The target is a 3'-5' exoribonuclease domain-containing protein from Betaproteobacteria, possibly just one domain of it.

Target sequence: MSSIASTRYWFDTEFDERGPDIQLISIGIVAEDGRTYHAASADYDDSGANDWLRAHVLPPLATLERKSRARIRQEVLTFLDPAPSEIWAYFGEYDWIVLRQLIGHMLDWPAGWPLSHMNLEQLRLHLGGPALPPHCGTVHNALDDALWCREAWQHLTRRGTACS

The starting design is a 91-residue minibinder: MTEAESAALRFYLELLIYQYQKEAGKEKYAAEKGGPLPKQLETIIYELGQILEGVDKAEDSDLEAIKAEIQALRKRAQDAVIAAEAEAARS

The site combines target aromatics (F15, Y90, F91, Y94) with acidic residues (D12, E17, D95, D145). The binder lays helix 1 across them, while helix 3 meets the target's W52 and H56. All structures are computed, and each change in binding reflects a prediction about the interface rather than a measurement. Each mutant is built on the template, the best design so far, and compared with it.

In the E23D mutant, the predicted bond with the target is stronger than in the starting design. E23, on helix 1, hydrogen-bonds to the target's H140, whereas the shorter aspartate only grazes it, so the contacts do not explain the gain. E23D enters the template.

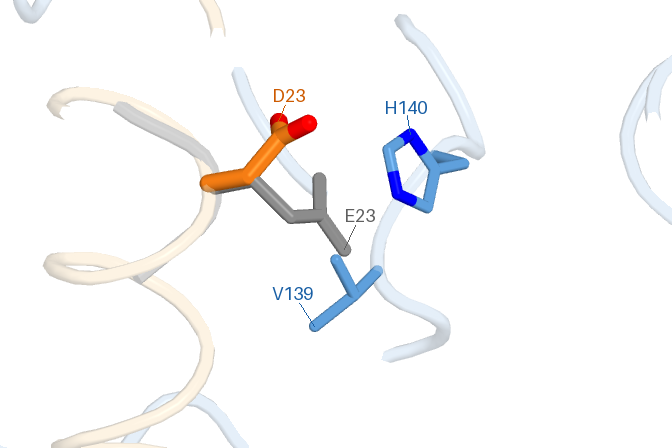
E23D beside the target's V139 and H140, with the old side chain gray, the new one orange and target residues blue. Throughout, dashed lines are the polar contacts of just the one model drawn; some don't hold up in repeat predictions, and the text doesn't count them.

Introducing Q19A into helix 1 sharply decreases predicted affinity. The glutamine rests against the target's F15, while alanine makes no lasting contact, and the binder's Y18 loses a hydrogen bond to the backbone of target E93. A methyl group is probably too short to cover this aromatic surface.

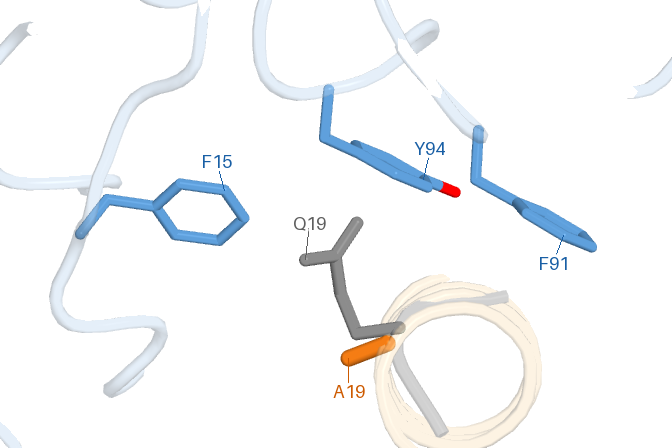
Q19A with the target's F15, F91 and Y94.

L15M with E85N leaves the modelled hold on the target about as it was. On helix 1, methionine keeps leucine's contacts with target E17 and Y94, as one might expect of a similarly sized hydrophobic residue. On helix 3, asparagine gives up glutamate's hydrogen bond to target H56. That bond looks dispensable, although the two mutations could offset each other. Neither is kept.

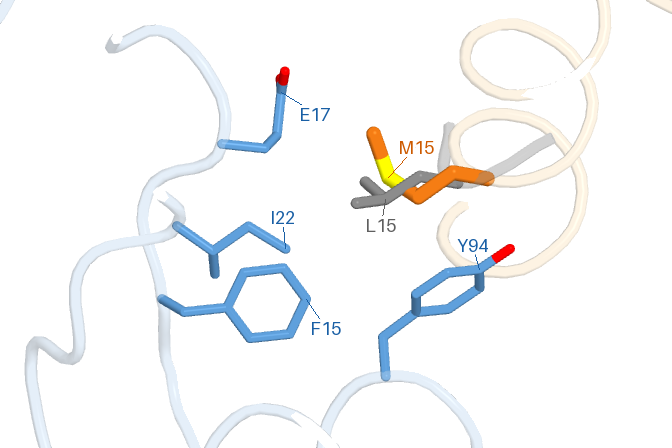
L15M with the target's F15, E17, I22 and Y94.

If Q21F were made, binding would probably be severely compromised. Both side chains lie against the target's F91 from helix 1, but in the mutant the binder's Y18 loses its backbone hydrogen bond to target E93, and its K26 leaves target W148 while gaining a salt bridge to D12. The rigid ring may unsettle the helix.

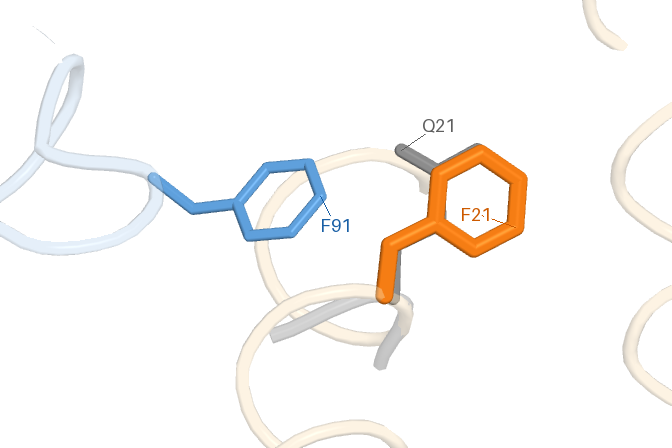
Q21F next to the target's F91.

In the L15E mutant, the computed bond is far weaker than in the template. Leucine touches target E17 and Y94, but glutamate only brushes Y94, and the binder shifts. It loses the salt bridge from its R74 to E17, along with contacts to target W52 and W148. A carboxylate is presumably unwelcome between an aromatic ring and another acid.

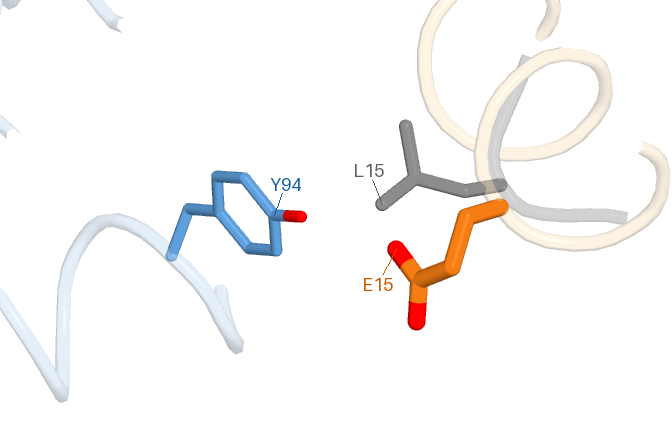
L15E near the target's Y94, with the old binder laid onto the new pose.

Introducing Q19Y greatly decreases predicted affinity. The mutant cannot be placed reliably on the target, so there are no new contacts to interpret. With alanine also faring badly, I infer that the space beside target F15 suits a medium-sized side chain like glutamine.

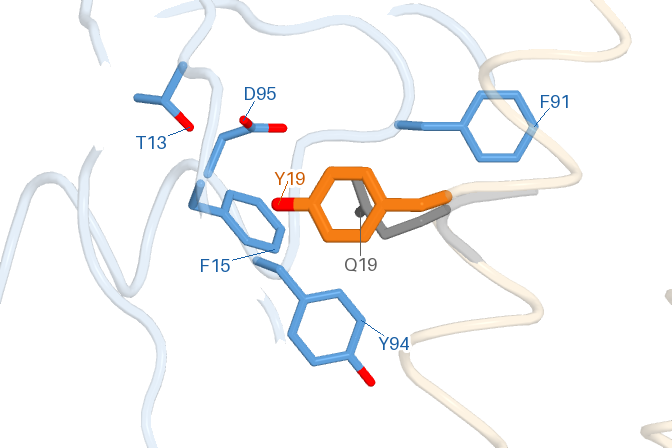
Q19Y laid onto the earlier design's pose, among the target's T13, F15, F91, Y94 and D95.

L16F leaves the predicted hold essentially unchanged. This helix 1 leucine hardly reaches the target's E17, and phenylalanine meets it more fully. A ring against an acidic loop residue apparently adds little, and the template keeps leucine.

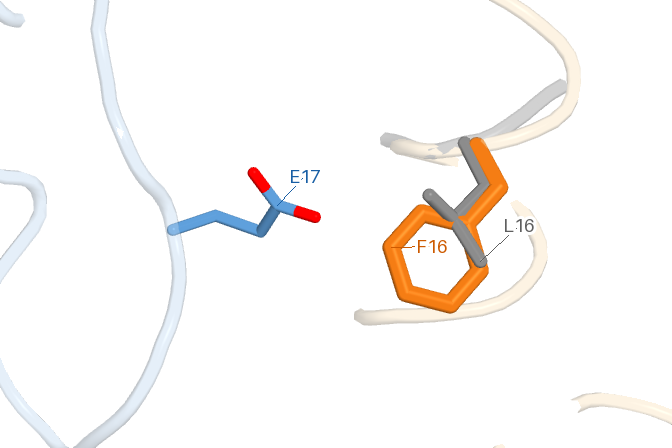
L16F beside the target's E17.

If K26Y and E85W were made together, binding would probably be badly compromised. No dependable pose emerges. In the template, K26 on helix 1 lies along target Y90, V139 and W148 and forms a salt bridge with D145, which tyrosine cannot do. Tryptophan, meanwhile, replaces the H56 hydrogen-bond partner with a bulky ring. Losing the lysine's charge is a plausible cause, but the two effects cannot be separated.

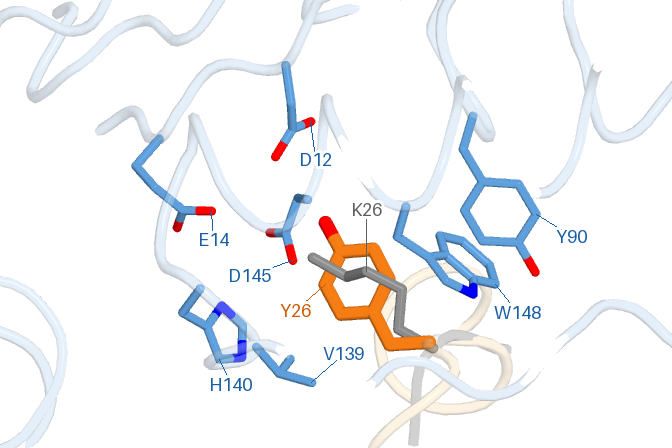
K26Y laid onto the earlier design's pose, with the target's D12, E14, Y90, V139, D145 and W148.

In the Q78K mutant, the modelled bond is about as strong as in the template. Either side chain leans from helix 3 onto the target's W52, suggesting that the methylene stem matters more than the tip. The glutamine stays.

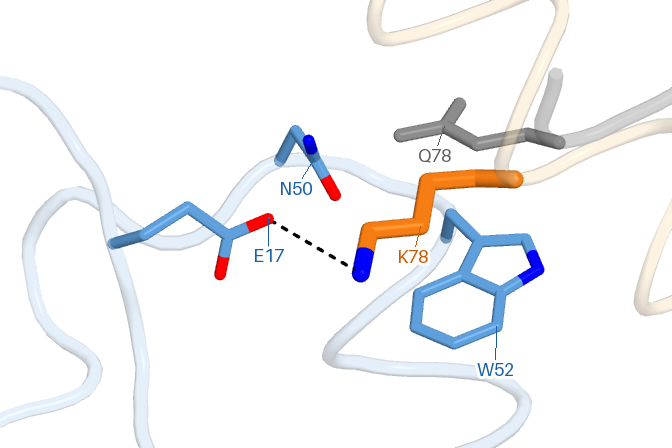
Q78K with the target's E17, N50 and W52.

Introducing Y12H into helix 1 increases predicted affinity. Tyrosine only skims the target's E17, whereas histidine hydrogen-bonds to both its side chain and its backbone. The compact polar ring seems better matched to this loop, even though the binder's Y18 loses its hydrogen bond to the backbone of target E93. Y12H joins E23D in the template.

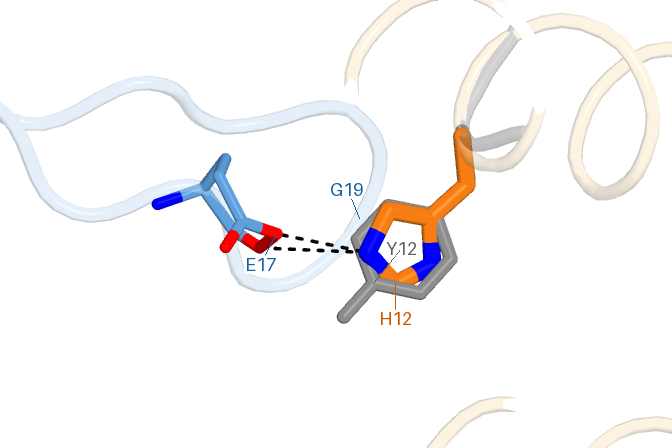
Y12H beside the target's E17 and G19.

I51V leaves the computed hold much as it was. The position is on helix 2, and neither residue makes steady contact with the target. The binder's V81 slips off target W52 at no evident cost. The template is unchanged.

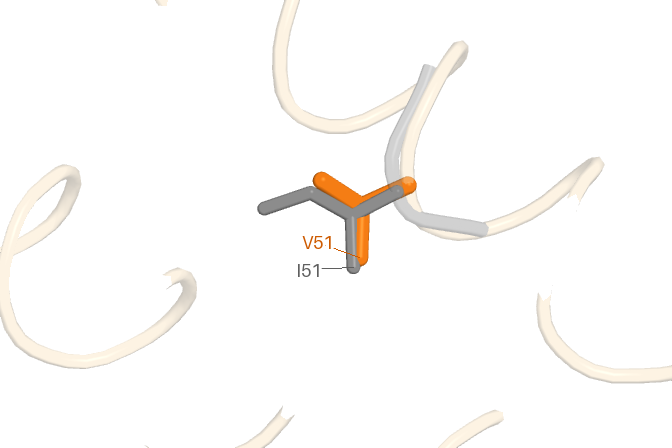
I51V, with no target residue close enough to be drawn.

If K22R and D23N were both made in helix 1, binding would probably suffer greatly. Arginine keeps lysine's salt bridges to target D12 and D95 and adds a hydrogen bond to the T13 backbone, but loses Y90. Asparagine removes a negative charge and sits closer against target H140. Elsewhere, contacts are gained and lost, with the salt bridge between binder R74 and target E17 among the losses. Nothing here clearly accounts for so large a drop or assigns it to either mutation.

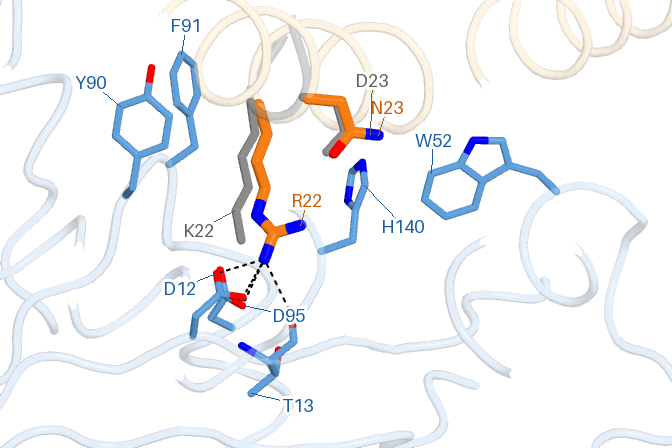
K22R and D23N with the target's D12, T13, Y90, F91, D95 and H140.

In the E59P mutant, the predicted bond is roughly as strong as in the template. Neither residue engages the target from this binder loop, which seems to accommodate proline's restricted backbone. The mutation is not kept.

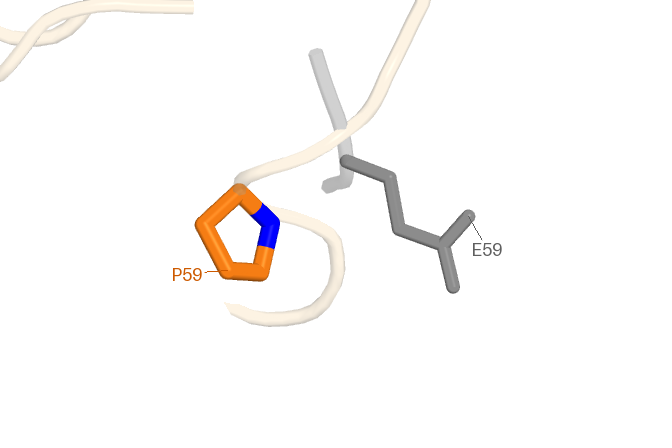
E59P, with no target residue near enough to be shown.

Introducing Q21M with I51V greatly increases predicted affinity. Methionine lies against target F91, as glutamine did, and V51 remains away from the interface. Helix 1 resettles: the binder's H12 now rests against target Y94 and hydrogen-bonds to it, its F11 leaves Y94, and its L15 trades target E17 and I22 for E93. Since I51V alone made no difference on this template, Q21M is the likely cause. Methionine may offer F91 a hydrophobic partner without phenylalanine's rigid bulk. Both mutations are carried forward.

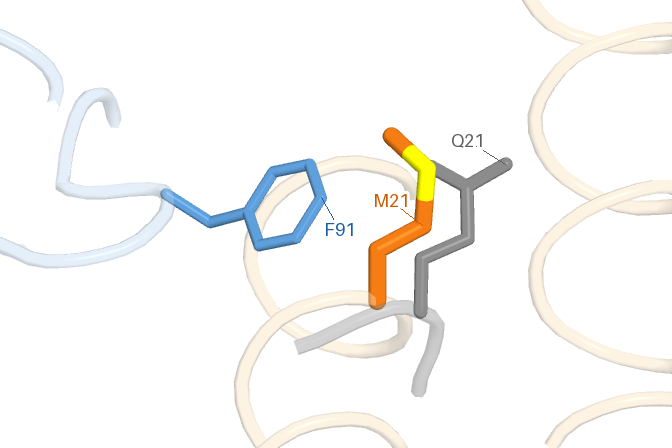
Q21M against the target's F91.

K22R on its own leaves the modelled hold about as it was. Arginine preserves lysine's salt bridges to target D12 and D95, its hydrogen bond to the T13 backbone and its contacts with Y90 and F91. An added salt bridge to E14 brings no clear benefit, so lysine stays. This points to D23N, or the combination, as the trouble in the earlier double mutant, although the template has since changed.

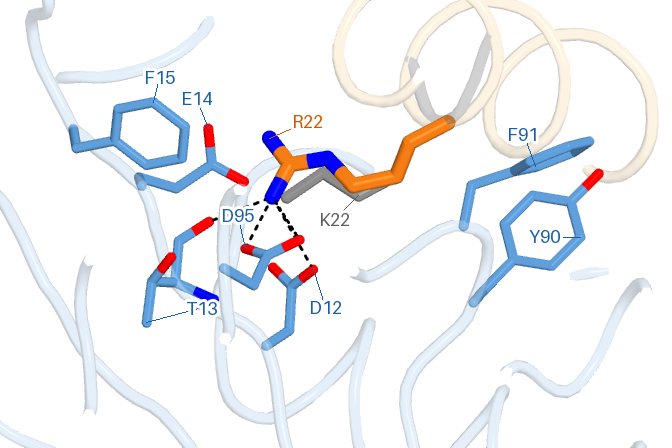
K22R among the target's D12, T13, E14, Y90, F91 and D95.

If V81W were made, binding would probably be compromised. Valine on helix 3 touches target W52, and tryptophan extends to H56 and V139 as well. However, the binder's H12 and L16 both lose target Y94. The large ring may tilt the binder, gaining contact here at the expense of helix 1. The template keeps valine.

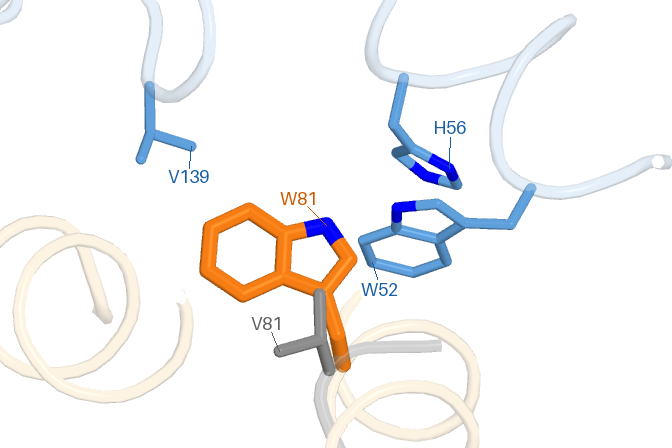
V81W with the target's W52, H56 and V139.

The best design overall carries Y12H, Q21M, E23D and I51V. It is predicted to bind far better than the starting design, with a confidently modelled interface.

Final sequence: MTEAESAALRFHLELLIYQYMKDAGKEKYAAEKGGPLPKQLETIIYELGQVLEGVDKAEDSDLEAIKAEIQALRKRAQDAVIAAEAEAARS

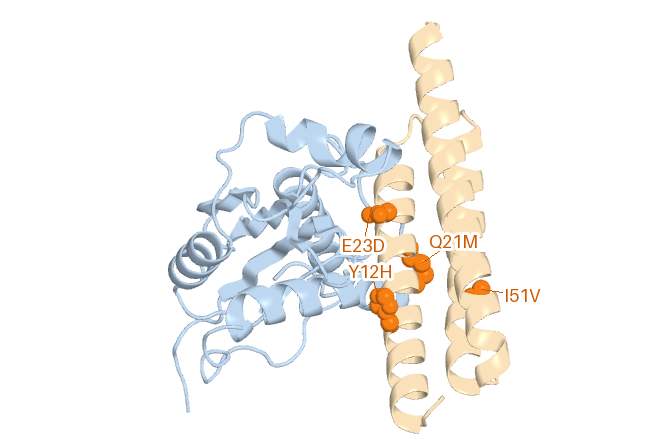
The final complex, with the target pale blue, the binder pale orange and the side chains that differ from the start as orange spheres.

The predictions favor a binder whose helix 1 carries the interface by fitting closely over the target's aromatics. Binder position 15 wants a hydrophobic residue such as leucine near target Y94, position 19 a glutamine against F15, and position 21 a flexible hydrophobic chain, methionine, against F91. Histidine is preferred to tyrosine at position 12, where it can hydrogen-bond to target E17 or Y94.

Further along, the models favor long, positively charged side chains facing the target's acidic cluster. Lysine or arginine serves at binder position 22, pairing with target D12 and D95, while the binder's K26 pairs with D12, E14 and D145, though it was never mutated alone. Aspartate is favored at position 23 despite lying near the like-charged target E14, for reasons the contacts leave unclear. Helix 3 supports the interface at target W52 and H56, and accepts glutamine or lysine at position 78.

The predictions argue against an acid at binder position 15, alanine at 19, and bulky rings at 19, 21 or 81, as well as the pairs K26Y with E85W and K22R with D23N. Extra contact is not enough in itself: the favored side chains fit their own patch while keeping the rest of helix 1 well seated.